# Side-chain swaps in a helical minibinder against TsaE

The site on TsaE, a bacterial tRNA threonylcarbamoyladenosine biosynthesis protein, posed a problem of mixed chemistry. Nonpolar side chains lay among charged groups and exposed backbone, so a binder had to cover the former while leaving the latter with water or a suitable partner. Nothing was tested at the bench: all structures and effects on binding were computed.

Target sequence: MGSPADLASWTAGFITRSGEETERAAEAFAALLPPDTVLTLEGDLGTGKTTFVRGLVRGLGVTGDITSPSFALLNVHEGRRQVFHVDAYRLQAGAGLDDLMIWDVARSPWNVLVEWPERVATHLPRGLWKLKASILADGGHRYDLTLPG

Starting binder sequence: SLIEAMIEQVIELIEQTIEAIEEIIEKIEEAGSRMSPEELRRNIRRLDTLTRLAIKIIRRLIELLNQ

Here is the predicted structure of the unmutated complex.
Amino acid sequence: MGSPADLASWTAGFITRSGEETERAAEAFAALLPPDTVLTLEGDLGTGKTTFVRGLVRGLGVTGDITSPSFALLNVHEGRRQVFHVDAYRLQAGAGLDDLMIWDVARSPWNVLVEWPERVATHLPRGLWKLKASILADGGHRYDLTLPG
Amino acid sequence: SLIEAMIEQVIELIEQTIEAIEEIIEKIEEAGSRMSPEELRRNIRRLDTLTRLAIKIIRRLIELLNQ
């Protein structure tokens, strides 16, 4: 029914039924995400955000060592785009993305992927894309995309 | 205090950045000639980015310590 390569499928709420499906859908989503754009991922533990990020990073042309994210605050990947993956759960209260010095080293084309964006106090850029992950009553995982503006 | 919390976060970020650098170096060492030239170039770019980050973060720490 909905295609993961179709932006409308995500704004309407894209549903997956397994981690493999989530990873494949996120890989297809990469073609929709513009370069030089921040994507935030909201959702409670267990909603599949890390699995989604792994697929997305692969779709942005990163090969190899995606499979073992440490509990690091910042991960850097190189593919067709430079990808910064931030786990904001580990940021001190009141901190912002600027504290990570990403903007001093980022080179176009890039993407910044932020998990737990509600933990970041300031300086989220305008024009950011937002995904909200949730678990449905039947156990499915739902991803709702909100575009800027 | 806010400055003390910022210093702690900066120290943690330095430590994590160094660990990431070490992990990439270890992967290159373990793979040896099995790593393709393209994979090697990508990992070198990751190291370059992480090293530039580490330098900037260390300079930020020094600024905070001098306040």

The 67-residue binder met the target with two helices. In the starting model, helix 1 lay against target Ala72, Leu73, Arg90, Gln92 and Leu100. Helix 2 crossed the target's strand residues Val76, Glu78, Gln82 and Phe84 and continued over its Met101, Asp104 and Val105. Each round made one swap in the incumbent, the best design so far, and a swap was carried forward only if it improved the prediction.

Round 1. Threonine 49 to serine, in helix 2, yielded a far looser predicted binder. The threonine had rested against target Val76 and Phe84 and hydrogen-bonded to Gln82, whereas the serine variant could not be placed reliably. Serine keeps the hydroxyl but lacks the methyl group, which suggested that nonpolar contact with the strands mattered here.

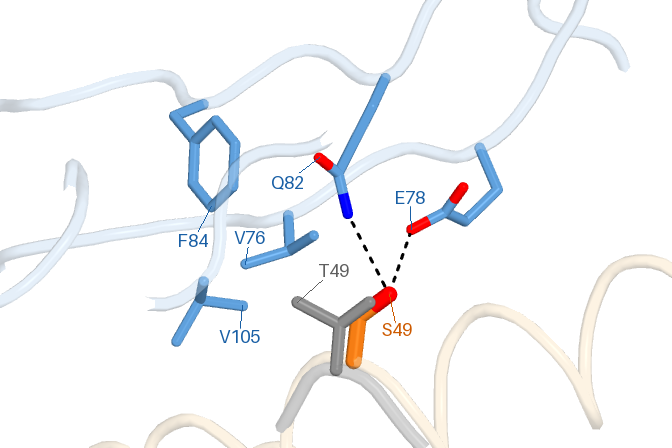
Threonine 49 to serine near target Val76, Gln82 and Phe84, with the old side chain in gray, the new one in orange and target residues in blue. These views use one predicted model apiece and draw its polar contacts as dashes; the description keeps to bonds found in a majority of the models.

Round 2. The leucine 53 to phenylalanine variant was dropped, as it was predicted to bind worse. Leucine, in helix 2, had nestled against target Met101 and Val105. No dependable pose emerged with phenylalanine. Both residues are hydrophobic, so the larger, flatter ring was presumably a poorer fit.

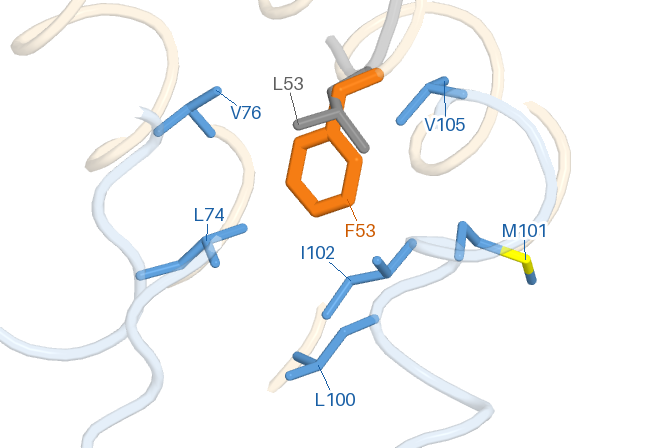
Leucine 53 to phenylalanine, with target Val76, Met101 and Val105.

Round 3. Glutamine 9 to glutamate, in helix 1, left the modelled hold on the target looser. The glutamine had lain against target loop residue Gln92 and hydrogen-bonded to its backbone. The variant's position was uncertain, but glutamate has nearly the same shape, pointing to the added charge or the lost hydrogen-bond donor as the likely cause.

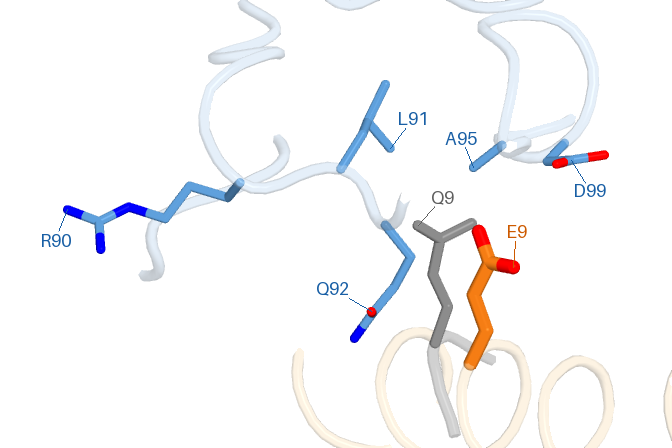
Glutamine 9 to glutamate, with target Arg90, Gln92 and Asp99.

Round 4. Glutamine 9 to lysine gave a binder computed to be weaker than the incumbent. Lysine traded the Gln92 contacts for a salt bridge to target Asp99, and the pose shifted. Among other changes, binder Glu19 paired with target Arg90, but binder Gln16 lost its bond to the target Leu73 backbone and binder Arg45 its salt bridge to target Glu78. The new ion pairs apparently did not repay these losses.

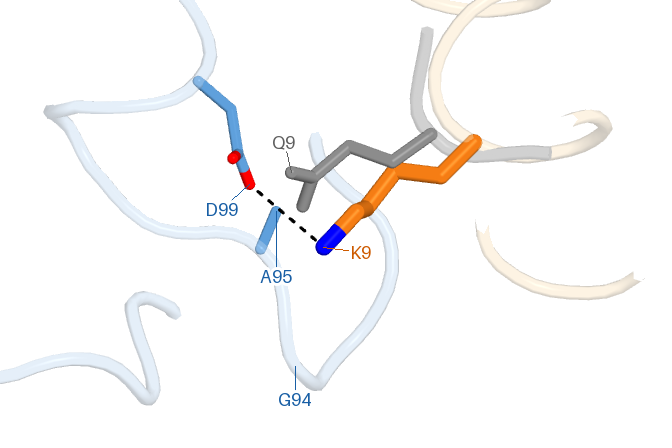
Glutamine 9 to lysine near target Gly94, Ala95 and Asp99, with the old binder overlaid on the new pose.

Round 5. The arginine 60 to isoleucine variant was discarded, with far worse predicted binding. Arginine, late in helix 2, had lain against target loop residue Met101 without forming a salt bridge. The variant found no trustworthy pose. A short, branched side chain may have been unable to follow the methionine as arginine's flexible stem did.

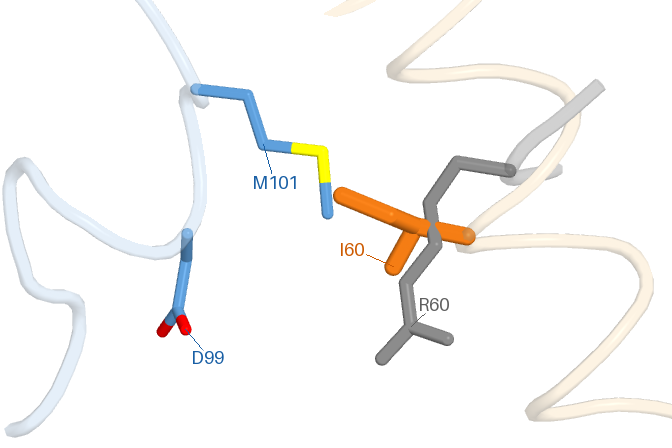
Arginine 60 to isoleucine, with target Asp99 and Met101.

Round 6. Arginine 60 to glutamate left the predicted grip much looser. The model again failed to settle on a complex, so nothing could be seen to replace the contact with target Met101. Besides shortening the side chain, the swap reversed its charge near a target segment bearing Asp99 and Asp104, making repulsion plausible.

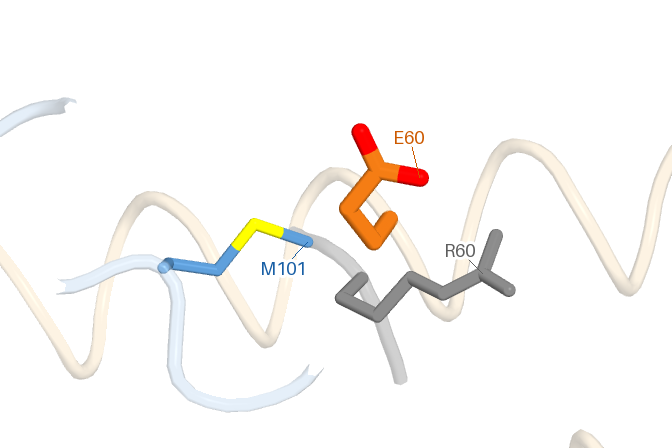
Arginine 60 to glutamate, with target Met101.

Round 7. Threonine 49 to tyrosine produced a much weaker binder in the model. Where threonine had fitted against target Val76, Gln82 and Phe84, tyrosine gave no credible arrangement. Together with the serine result, this implied a snug space that a smaller residue underfilled and an aromatic ring overcrowded.

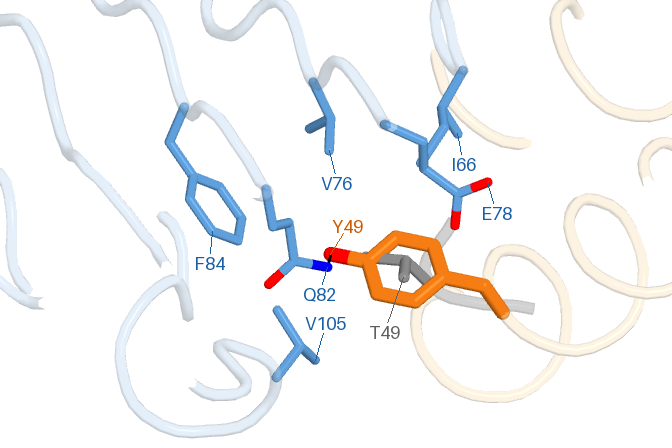
Threonine 49 to tyrosine, with target Val76, Glu78, Gln82 and Phe84.

Round 8. The arginine 46 to aspartate variant was rejected, its computed binding being far worse. From helix 2, arginine had hydrogen-bonded to the backbone of target Val76 and lain along Glu78. The variant could not be positioned with confidence. Aspartate was probably too short for these contacts, and its charge would be unwelcome beside the target's glutamate.

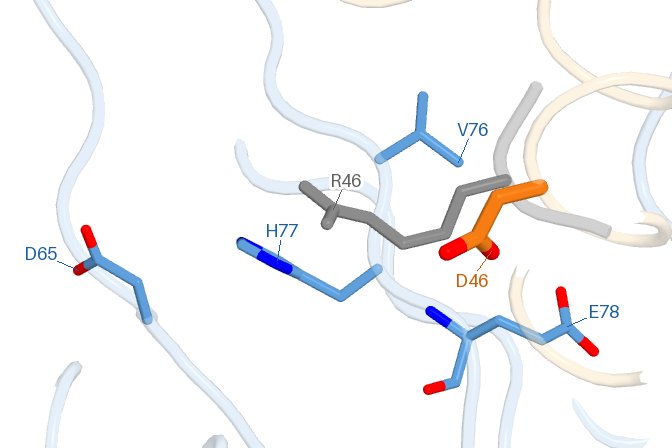
Arginine 46 to aspartate, with target Asp65, Val76 and Glu78.

Round 9. Arginine 60 to alanine loosened the expected hold, though less than isoleucine or glutamate had. It removed most of the chain that had touched target Met101, and the pose was again unresolved. One reading was that all three swaps sacrificed arginine's reach, while alanine avoided the further cost of branching or negative charge.

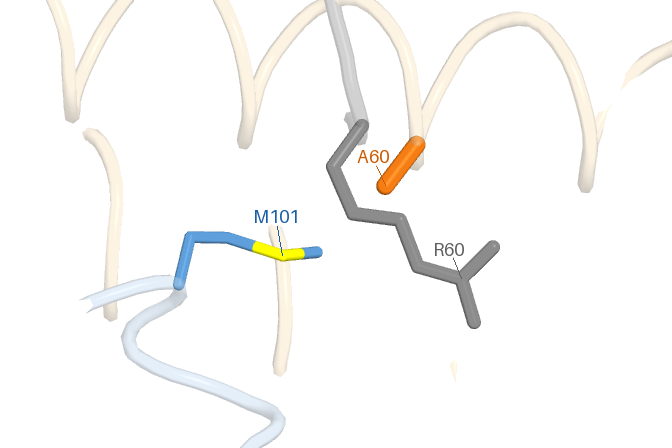
Arginine 60 to alanine, with target Met101.

Round 10. Arginine 46 to methionine yielded a binder predicted to be about equivalent to the incumbent, so arginine stayed. Methionine gave up the bond to the target Val76 backbone but leaned on His77 and Glu78, while binder Thr49 gained a hydrogen bond to target Glu78. Set beside aspartate, it suggested that a long side chain able to lie along the strand sufficed, even without positive charge.

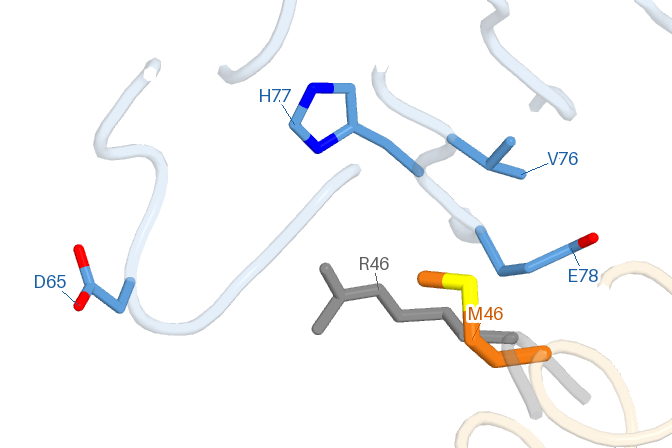
Arginine 46 to methionine, with target Val76, His77 and Glu78.

Round 11. The arginine 45 to tyrosine variant was set aside for weaker predicted binding. This helix 2 arginine had both rested on target Glu78 and formed a salt bridge with it. Tyrosine preserved only the packing, so here the charge itself seemed to contribute.

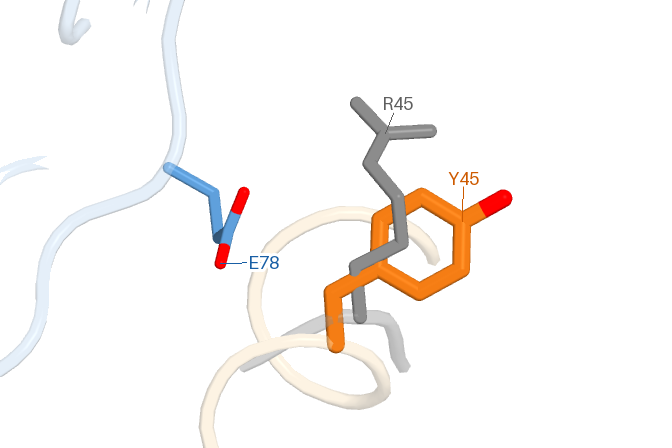
Arginine 45 to tyrosine, with target Glu78.

Round 12. Glutamine 9 to arginine left the computed hold looser. Arginine lay on target Ala95 instead of Gln92. In the shifted pose, binder Glu12 took up target Gln92 and binder Leu13 met target Asp99, but binder Gln16 lost its bond to the target Leu73 backbone, as it had with lysine. All three charged replacements had fared worse, consistent with a preference for a neutral amide at this loop.

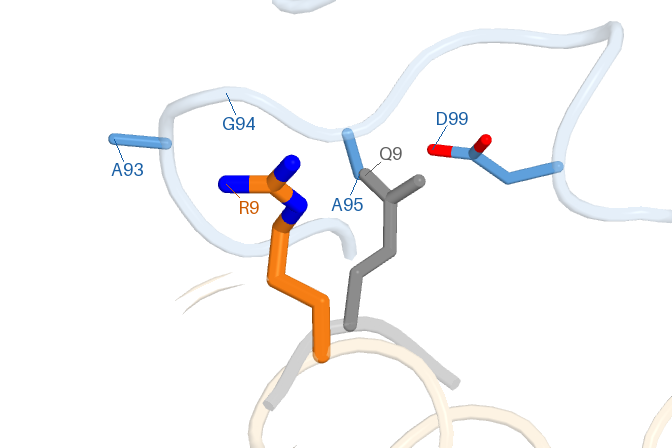
Glutamine 9 to arginine near target Ala93, Ala95 and Asp99, with the old binder overlaid on the new pose.

Round 13. Threonine 49 to valine made a looser predicted binder, by a smaller margin than serine or tyrosine. Valine kept the contacts with target Val76 and Phe84 and added Val105, but could not hydrogen-bond to Gln82. The series suggested that a small branched shape mattered most, with the hydroxyl adding a further benefit.

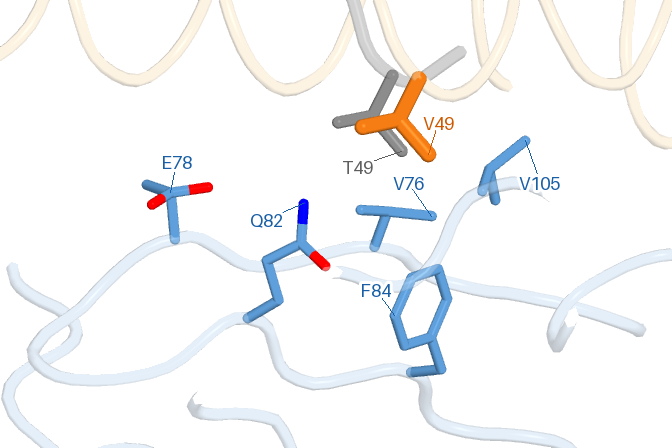
Threonine 49 to valine, with target Val76, Gln82, Phe84 and Val105.

Round 14. The arginine 42 to asparagine variant was predicted to bind far better and became the incumbent. Arginine, early in helix 2, had hydrogen-bonded to the backbone of target Gly61. Asparagine instead bonded to target loop residue Thr63 and sat against Glu78, which also gained a hydrogen bond from binder Thr49. The compact amide may have let the helix seat better. The Thr49 bond alone was an unlikely explanation, having appeared without benefit in round 10.

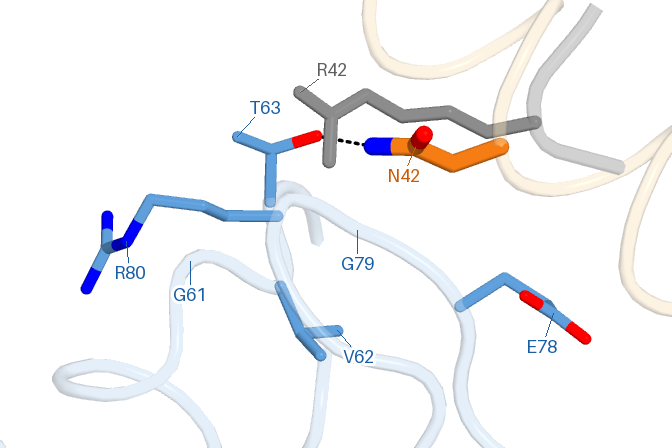
Arginine 42 to asparagine, with target Gly61, Thr63 and Glu78.

Round 15. Leucine 13 to lysine left the modelled hold far looser than that of the new incumbent. Leucine, in helix 1, had pressed against target Leu100. Lysine only grazed target Asp99, and binder Gln16 lost its bond to the target Leu73 backbone. A charged group was probably a poor cover for this hydrophobic patch, despite the nearby acid.

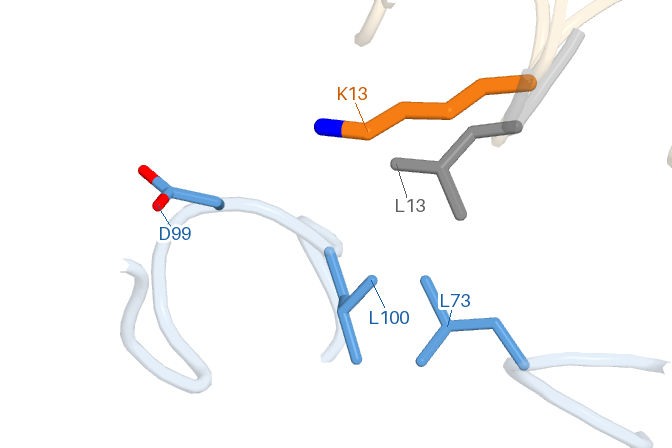
Leucine 13 to lysine, with target Leu73, Asp99 and Leu100.

Round 16. Isoleucine 57 to tyrosine yielded a tighter predicted binder and was carried forward with Asn42. Isoleucine, in helix 2, had scarcely reached target Met101. Tyrosine lay against both Leu100 and Met101 and hydrogen-bonded to the Leu100 backbone, while binder Lys56 gained contact with target Val105. The ring appeared to fill unused space and deliver its hydroxyl to a polar partner.

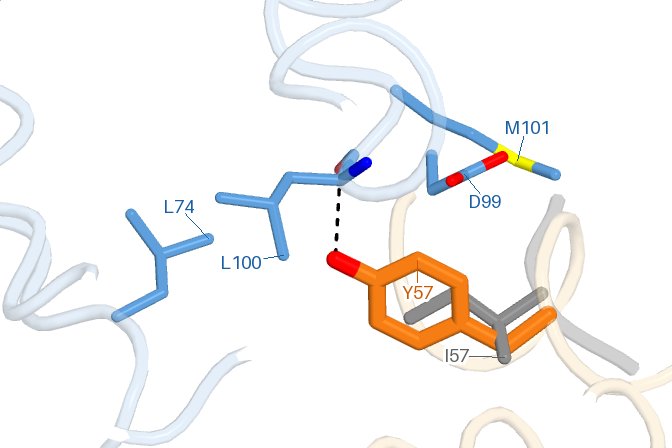
Isoleucine 57 to tyrosine, with target Leu74, Leu100 and Met101.

Round 17. The glutamine 16 to tryptophan variant was dropped for poorer computed binding. In the incumbent, this helix 1 glutamine hydrogen-bonded to the backbone of target loop residues Phe71 and Leu73. Tryptophan merely brushed Phe71, and a new bond from binder Arg45 to the target Gly79 backbone evidently did not compensate. The loop seemed to suit an amide, which can both donate and accept hydrogen bonds, better than a bulky ring.

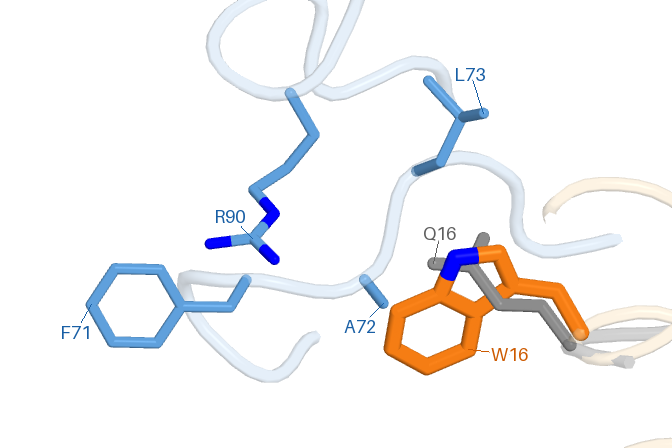
Glutamine 16 to tryptophan, with target Phe71, Ala72 and Leu73.

Round 18. Glutamate 8 to leucine left the predicted hold about as it was, and was not retained. The glutamate, in helix 1, had made only glancing contact with target Gln92, and leucine found no consistent partner. The position probably lay too far to the edge for its chemistry to matter.

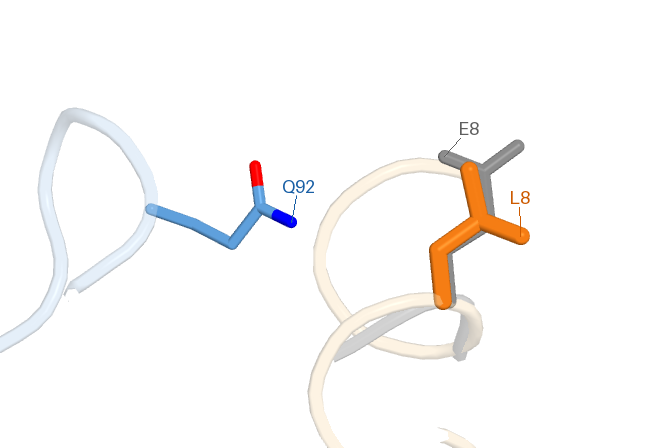
Glutamate 8 to leucine, with target Gln92.

Round 19. Alanine 20 to glutamine gave a binder expected to be tighter, and it replaced the incumbent. Alanine, in helix 1, had made no lasting contact with the target. Glutamine reached a target strand, hydrogen-bonding to the backbone of Leu74 and Val76 and resting on Asn75. The gain plausibly came from spanning a gap to pair with exposed backbone groups.

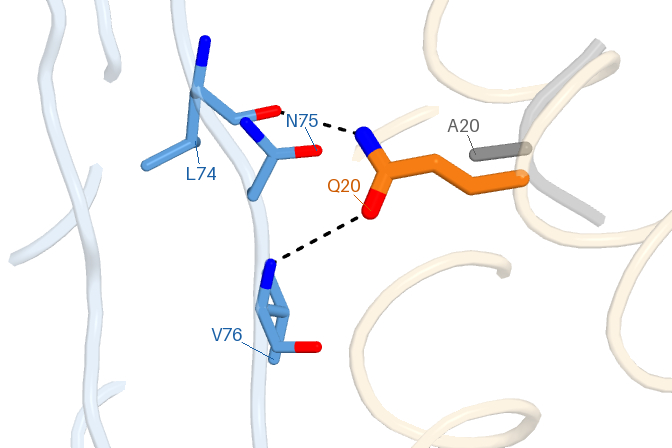
Alanine 20 to glutamine, with target Leu74, Asn75 and Val76.

The best design overall combined arginine 42 to asparagine, isoleucine 57 to tyrosine and alanine 20 to glutamine. It was predicted to bind far better than the start, and its interface was modelled with confidence. In that model, binder Asn42 still touched target Glu78 but no longer bonded to Thr63, so the contacts did not fully explain its large effect. Target Arg107 formed a salt bridge with binder Asp48 and a hydrogen bond with binder Thr49, although it also lay near the like charge of binder Arg45.

Final binder sequence: SLIEAMIEQVIELIEQTIEQIEEIIEKIEEAGSRMSPEELRNNIRRLDTLTRLAIKYIRRLIELLNQ

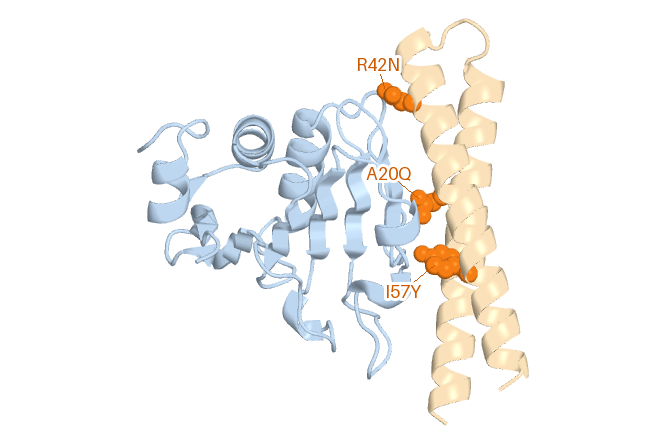
The whole final complex, with the target in pale blue, the binder in pale orange and side chains that differ from the start as orange spheres.

Taken together, the predictions favored neutral amides facing the target's exposed backbone: binder Gln9 at target Gln92, Gln16 at target Phe71 and Leu73, and Gln20 at target Leu74 and Val76. Over the nonpolar surface they favored closely matched shapes, with binder Leu13 on target Leu73 and Leu100, Thr49 on target Val76 and Phe84, Leu53 on target Met101 and Val105, and Tyr57 and the long Arg60 at target Met101. Around target Glu78, the preferred binder residues were a compact asparagine at 42, a positive arginine at 45 and a long side chain, arginine or methionine, at 46.

The predictions argued against charge at binder positions 9 and 13, acidic residues at 46 and 60, shortening at 49 and 60, and aromatic rings at 16, 45, 49 and 53. Larger side chains improved modelled binding only where the original fell short of the target and the replacement brought both packing and a backbone hydrogen bond.